# Shaping a minibinder against a Bdellovibrio CoA-binding protein

The target is a CoA-binding protein from Bdellovibrio sp., possibly a single domain of it.

Target sequence: MADERLIQNVAILGASDDRGRFSHQAFMLLKRMGYNPLPISNSTKSVEGVKTFAHITDIPIPFHTLTMYVRRSISSQIQDEILAARPDRVIFNPGTENPLLEHALRSQGTHVVNACTLVLLQAGEFDKA

Starting binder sequence: DSDKAKQIASYLKAMIKILKDKNYSKKTIKKIFKIFMEPVKDLSDDDKKQLKSFFKQFEKLLQ

Predicted structure:
Amino acid sequence: MADERLIQNVAILGASDDRGRFSHQAFMLLKRMGYNPLPISNSTKSVEGVKTFAHITDIPIPFHTLTMYVRRSISSQIQDEILAARPDRVIFNPGTENPLLEHALRSQGTHVVNACTLVLLQAGEFDKA
Amino acid sequence: DSDKAKQIASYLKAMIKILKDKNYSKKTIKKIFKIFMEPVKDLSDDDKKQLKSFFKQFEKLLQ
């Protein structure tokens, strides 16, 4: 349908144009593997020439997965925005764990994964995780 | 930047734990290691020294 959330649409919260950040490596690997990464940042204007979204609500298409690259303090601040997006899956990468948000997401039916996006992609496990 | 190196170290520690808990092939582990080394390339020599123990642990996984 017109608002179907396709598995290839992956929002990255905490995107960066700095190669020294794992969110940048995740953007590059997603793109290279044929996914459509949707970078979210309020401090970086683009990632490898792709314009960032300042807020999750600025993304104009449905997305399946939200992958977290922000600390708990940040995801707590925008918890209502994350919950309102109703992604099918949220991946909490190492160092981004937020037990209260994780519980709230599960309570609304979101599939919550505590894993590393880069490992899942490279191991061929991303779609099934 | 020492904050960047600390962030990388924390991530590498989590990755080694995942790799020890999973039974991935050595080919897959090599691919994962290569990606994780990209952020390390731009670190200062002093920051790279902070990560040496993690590099040794990755090498152990490939033996």

All structures and binding effects here are computational predictions, not experimental measurements.

## The binder's loop and its flanking helices

What does Y24L do in the binder's loop, where tyrosine lies against target V119, A123 and E125 and hydrogen-bonds to E125?

Prediction: The mutation is expected to reduce affinity, so the starting sequence remains the baseline, the best design so far, on which each new design is built and judged. Leucine keeps only the A123 contact, and binder T28 loses its own contact with A123. Tyrosine's reach and hydroxyl probably both matter.

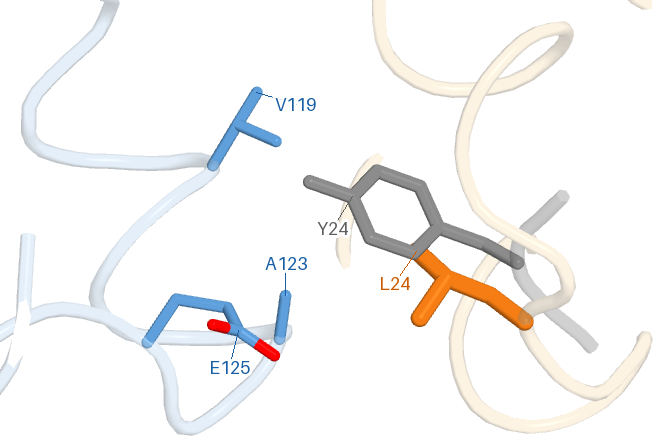
Y24L beside target V119, A123 and E125, with the old side chain gray, the new one orange and target residues blue. The close-ups each come from a single predicted structure, whose polar contacts are dashed; the text goes by what most predictions agree on, which may be fewer bonds.

Binder Q7, in helix 1, hydrogen-bonds to target R21. How does Q7E fare?

Prediction: It is computed to be favorable and joins the baseline. Glutamate forms a salt bridge with R21 and touches target F22. Adding a complementary charge with little change in shape may explain the gain.

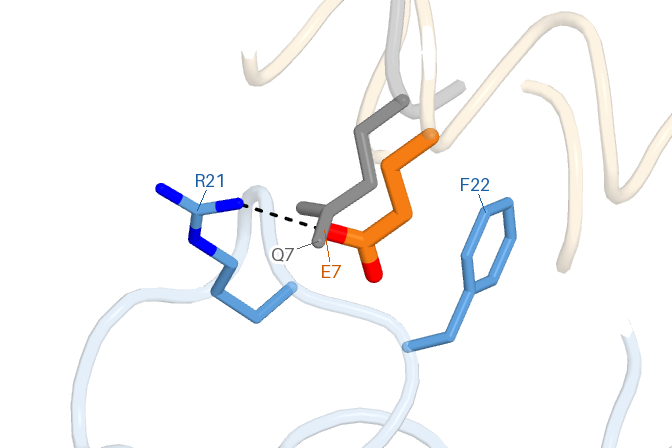
Q7E with target R21 and F22.

In helix 2, binder I32 rests on target V119 and Q122. What follows from I32Y?

Prediction: Affinity is expected to be greatly reduced. The binder can no longer be placed reliably on the target, so there are no new contacts to read. A rigid ring may be too bulky here.

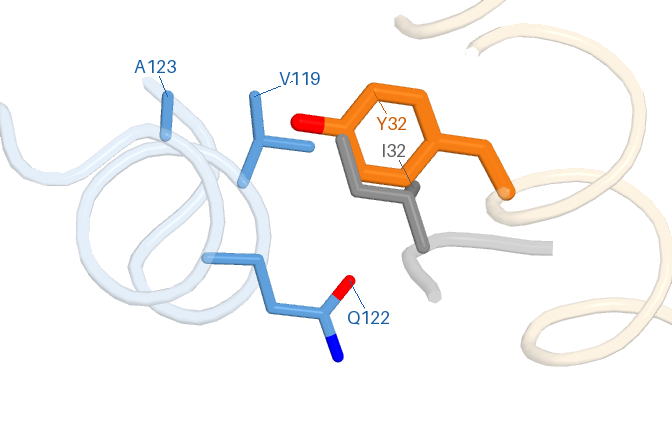
I32Y with target V119, Q122 and A123.

What about D3E, which lengthens a helix 1 side chain that forms a salt bridge with target R71?

Prediction: The mutation is computed to be neutral and is not kept. Glutamate finds no lasting partner, suggesting that this bridge contributes little.

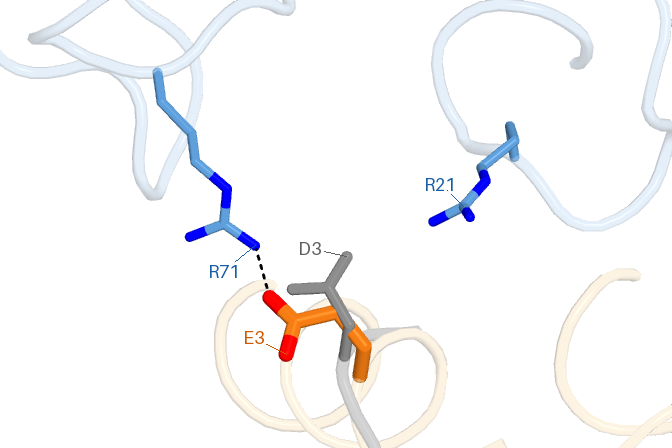
D3E with target R21 and R71.

Binder K22, at the end of helix 1, only grazes target E125. What does K22Y do?

Prediction: This design is computed to be strongly unfavorable, and no dependable bound arrangement emerges. Lysine's faint contact does not explain so large an effect.

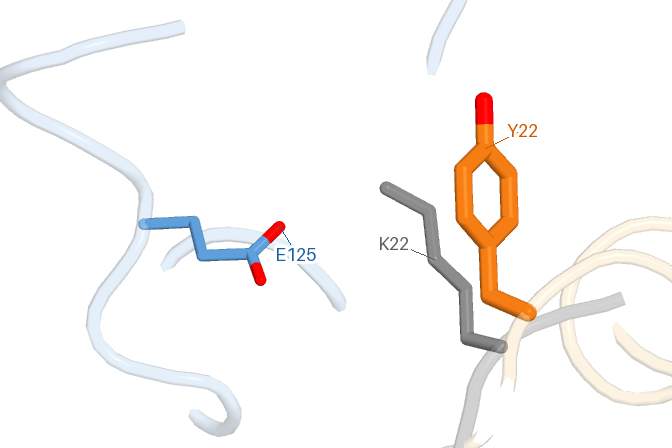
K22Y with target E125.

In helix 2, binder E38 leans on target Q25. How does the shorter, uncharged side chain of E38N compare?

Prediction: It is expected to reduce affinity. Asparagine hardly reaches Q25, and losing a negative charge near target R19 may also cost something.

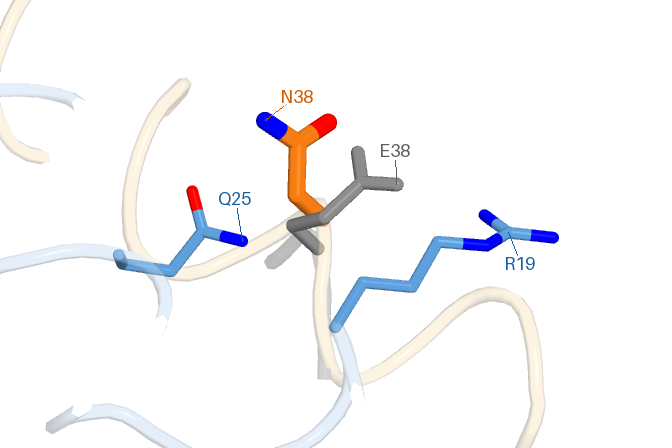
E38N with target R19 and Q25.

## Along helix 1

Binder E7 pairs with target R21 and touches F22. What happens when E7D shortens it?

Prediction: Expected affinity is about the same, and E7 stays. Aspartate holds the salt bridge without touching F22, so that contact seems dispensable.

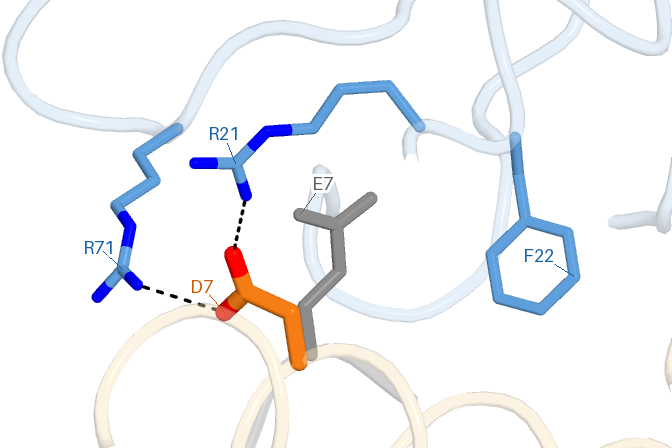
E7D with target R21, F22 and R71.

Binder I18 makes only glancing contact with target C116 and V119. What comes of I18Y?

Prediction: The mutation is computed to be unfavorable. Tyrosine settles against target A115 and V119, so the contacts alone do not explain the loss.

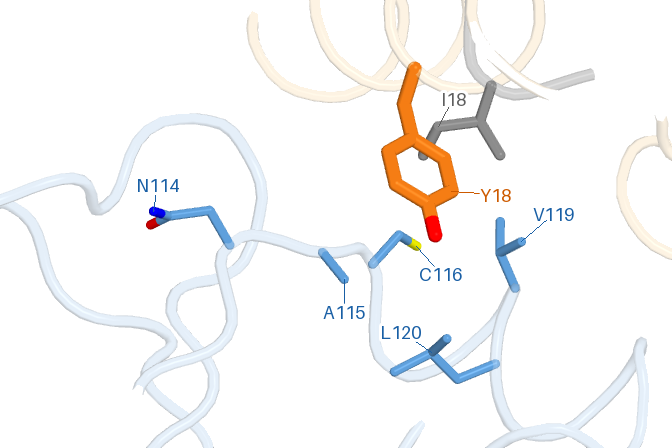
I18Y with target A115, C116, V119 and their neighbors.

How does E7F fare, putting a ring where the binder's glutamate meets target R21 and F22?

Prediction: Reduced affinity is expected. The salt bridge disappears and phenylalanine merely brushes F22, so the rigid ring apparently offers too little in exchange.

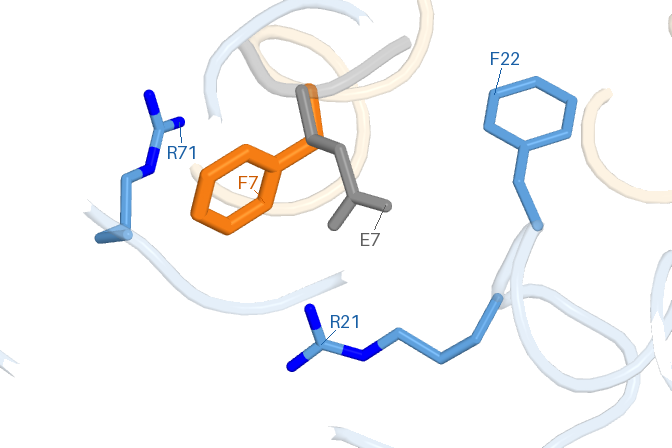
E7F with target R21, F22 and R71.

## Around the target's helices

Binder I35, in helix 2, sits against target L29, L118 and Q122. What is the effect of I35Y?

Prediction: The computed effect is unfavorable. Tyrosine keeps L29 and Q122 and hydrogen-bonds to target R32, but leaves L118. The new polar bond probably cannot repay the lost hydrophobic contact.

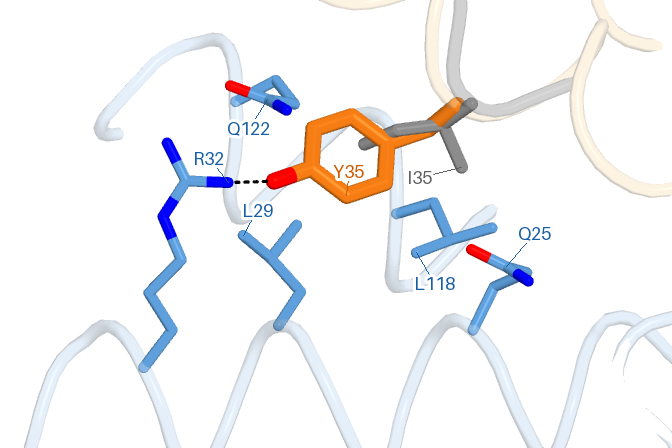
I35Y with target L29, R32, L118 and Q122.

In the loop, binder Y24 spans target V119, A123 and E125, hydrogen-bonding to the last. What does Y24T, with its hydroxyl on a shorter side chain, do?

Prediction: It is expected to reduce affinity. Threonine makes no persistent contact, although binder S10 now touches target P94. The hydroxyl presumably sits too close to the backbone to reach E125.

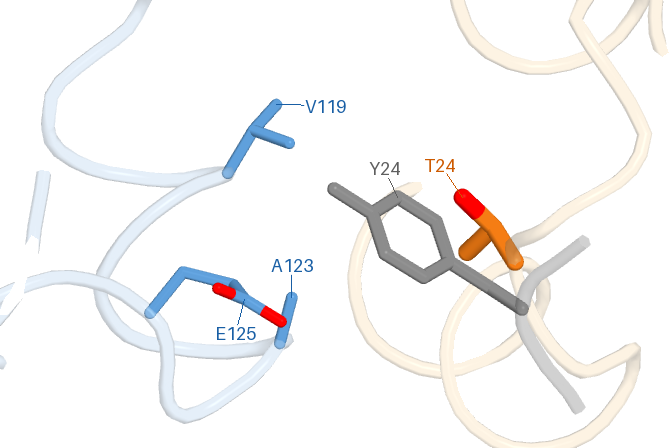
Y24T with target V119, A123 and E125.

What if E38R reverses the charge of the helix 2 glutamate that rests on target Q25?

Prediction: The design is computed to be unfavorable. Arginine still touches Q25, and binder I35 gains a backbone hydrogen bond to that residue, but the new positive charge lies near target R19. Together with E38N, this suggests that an acid suits the position.

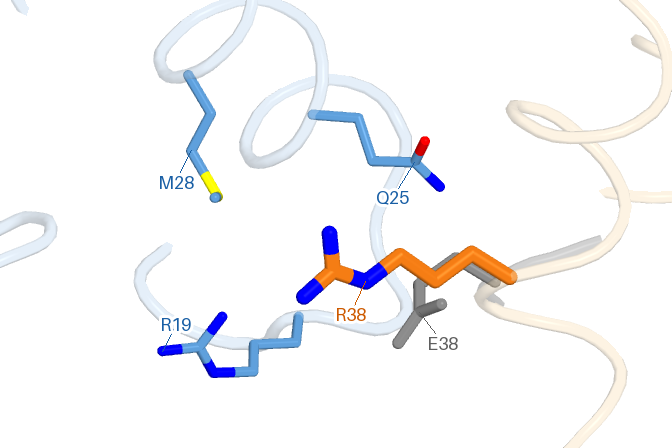
E38R with target R19, Q25 and M28.

Binder Y11, in helix 1, nestles among target F22, P94 and C116. What happens when Y11F removes its hydroxyl?

Prediction: Little change in affinity is expected, and the baseline keeps tyrosine. Phenylalanine retains those partners and adds target Y69 and N93. The ring appears to do most of the work.

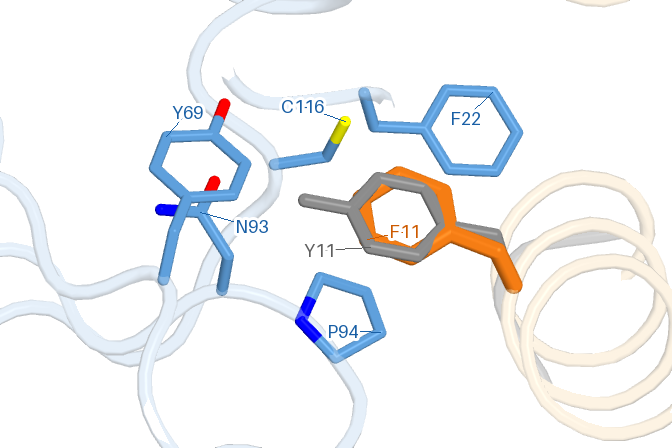
Y11F with target F22, Y69, N93, P94 and C116.

And the same exchange in the loop, Y24F, where tyrosine touches target V119 and A123 and hydrogen-bonds to E125?

Prediction: Here it is expected to reduce affinity. Only the A123 contact survives. Since leucine and threonine also fall short, the site likely needs a hydroxyl held out at the end of a ring.

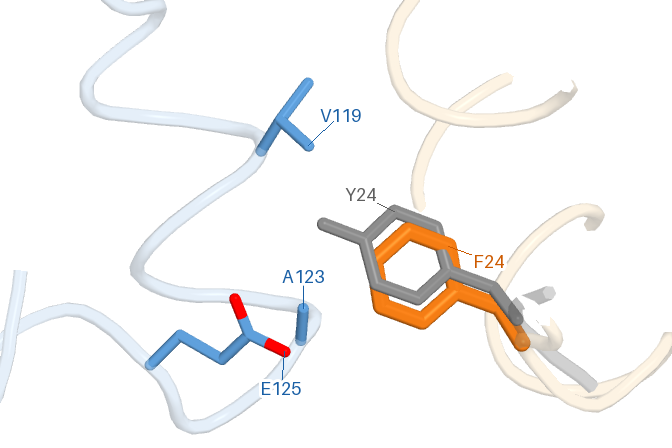
Y24F with target V119, A123 and E125.

How does K22E fare, given that the binder's helix 1 lysine is only just in touch with target E125?

Prediction: It is computed to be unfavorable. The new glutamate lies close to E125, and the two acids probably repel. Charges can act on each other without tight packing.

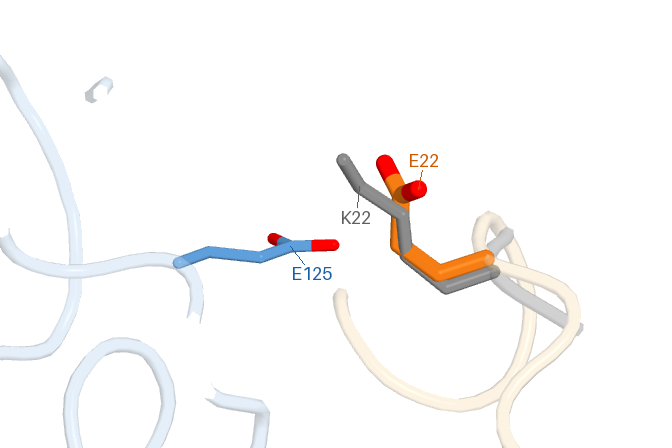
K22E with target E125.

## Helix 2 and the target's R19 to Q25 stretch

Binder P39 lies in helix 2 against target G20 and F22. What does P39V bring?

Prediction: The mutation is expected to enhance affinity greatly, and it joins Q7E in the baseline. Valine keeps both partners and reaches target Q25. Binder L12 and M15 now meet target F22, and binder L19 meets target V119, while binder F36 withdraws from target F22, C116 and L118. Proline cannot donate a backbone hydrogen bond, so replacing it may let the helix relax and the interface repack.

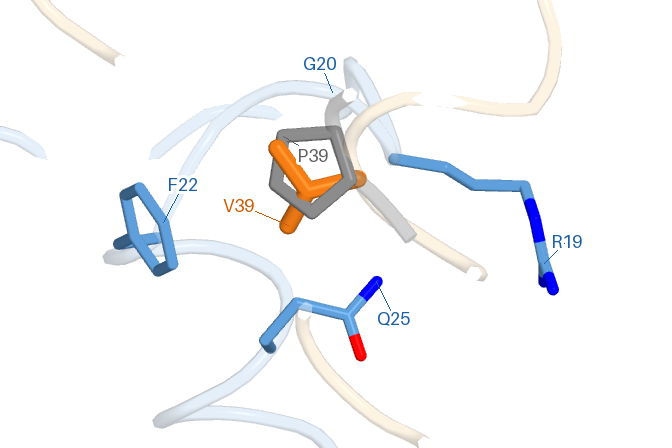
P39V with target G20, F22 and Q25.

Binder I32 now contacts target L118, V119 and Q122. How does I32M compare?

Prediction: The computed effect is neutral, and isoleucine stays. Methionine has the same partners, while binder M15 shifts from target F22 to V119 and binder Y11 loses target Y69. A flexible hydrophobic chain seems to fit where tyrosine does not.

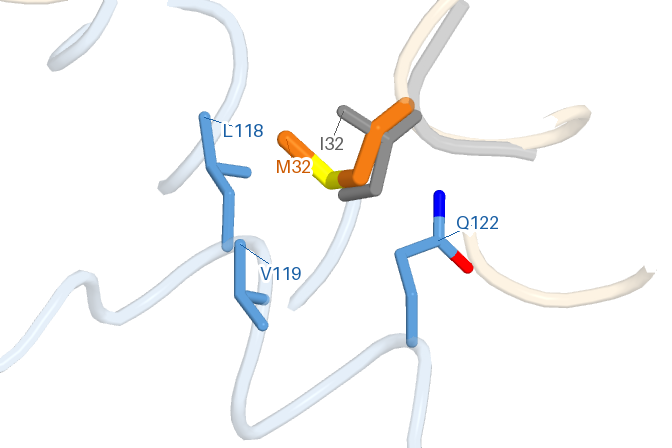
I32M with target L118, V119 and Q122.

Early in helix 2, binder T28 sits against target Q122 and A123. What happens when T28S removes its methyl group?

Prediction: This is expected to reduce affinity. Serine trades that packing for a hydrogen bond to the backbone of Q122, which is apparently worth less.

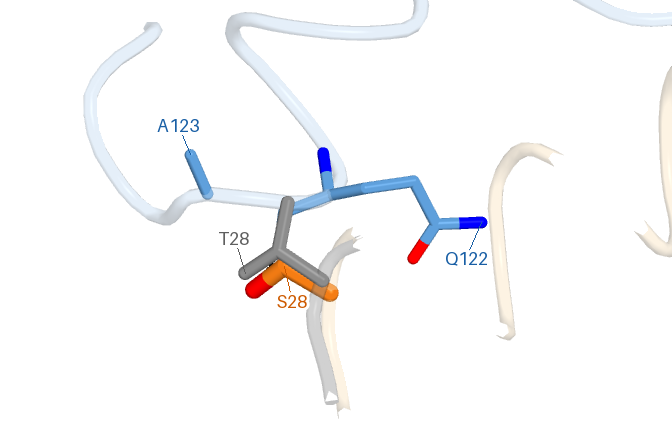
T28S with target Q122 and A123.

Across in helix 1, binder E7 still forms its salt bridge with target R21. What does E7L do?

Prediction: Affinity is expected to stay about level, and glutamate is retained. Leucine only skims target R21 and R71, so the contacts do not explain why it is tolerated. The bridge appears inessential, at least with V39 in the binder.

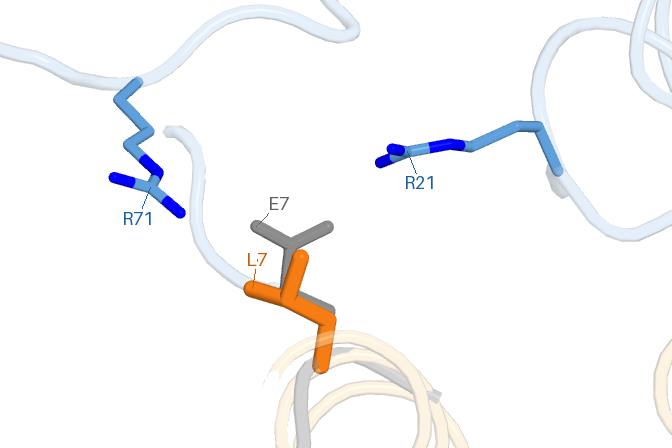
E7L with target R21 and R71.

## The whole interface

The best design is Q7E+P39V, computed to be far more favorable than the start, with a confidently modelled interface.

Final binder sequence: DSDKAKEIASYLKAMIKILKDKNYSKKTIKKIFKIFMEVVKDLSDDDKKQLKSFFKQFEKLLQ

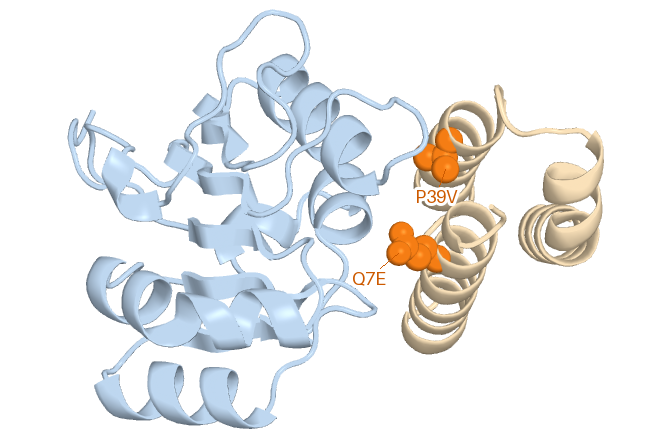
The final complex, with the target pale blue, the binder pale orange and the side chains changed by Q7E+P39V as orange spheres.

The predictions favor a binder that covers two hydrophobic areas of the target. Binder I8, Y11, L12, M15 and V39 gather around target F22, while binder L19, Y24, I32 and I35 cover target L118 and V119. Valine in place of proline at binder position 39 gives the largest gain. Position 11 accepts tyrosine or phenylalanine, and position 32 accepts isoleucine or methionine. Isoleucine is preferred to tyrosine at 35, and threonine to serine at 28.

Among the polar contacts, the predictions favor tyrosine at binder position 24 to reach target E125, lysine nearby at 22, and glutamate at 38, which forms a salt bridge with target R19 in the final complex. Binder position 7 prefers glutamate to glutamine, though aspartate and leucine each match it in the baseline where they are tried.

The changes to avoid in the binder are tyrosine at 18, 22, 32 or 35, phenylalanine at 7, loss of the ring or hydroxyl at 24, and like charges beside target R19 or E125.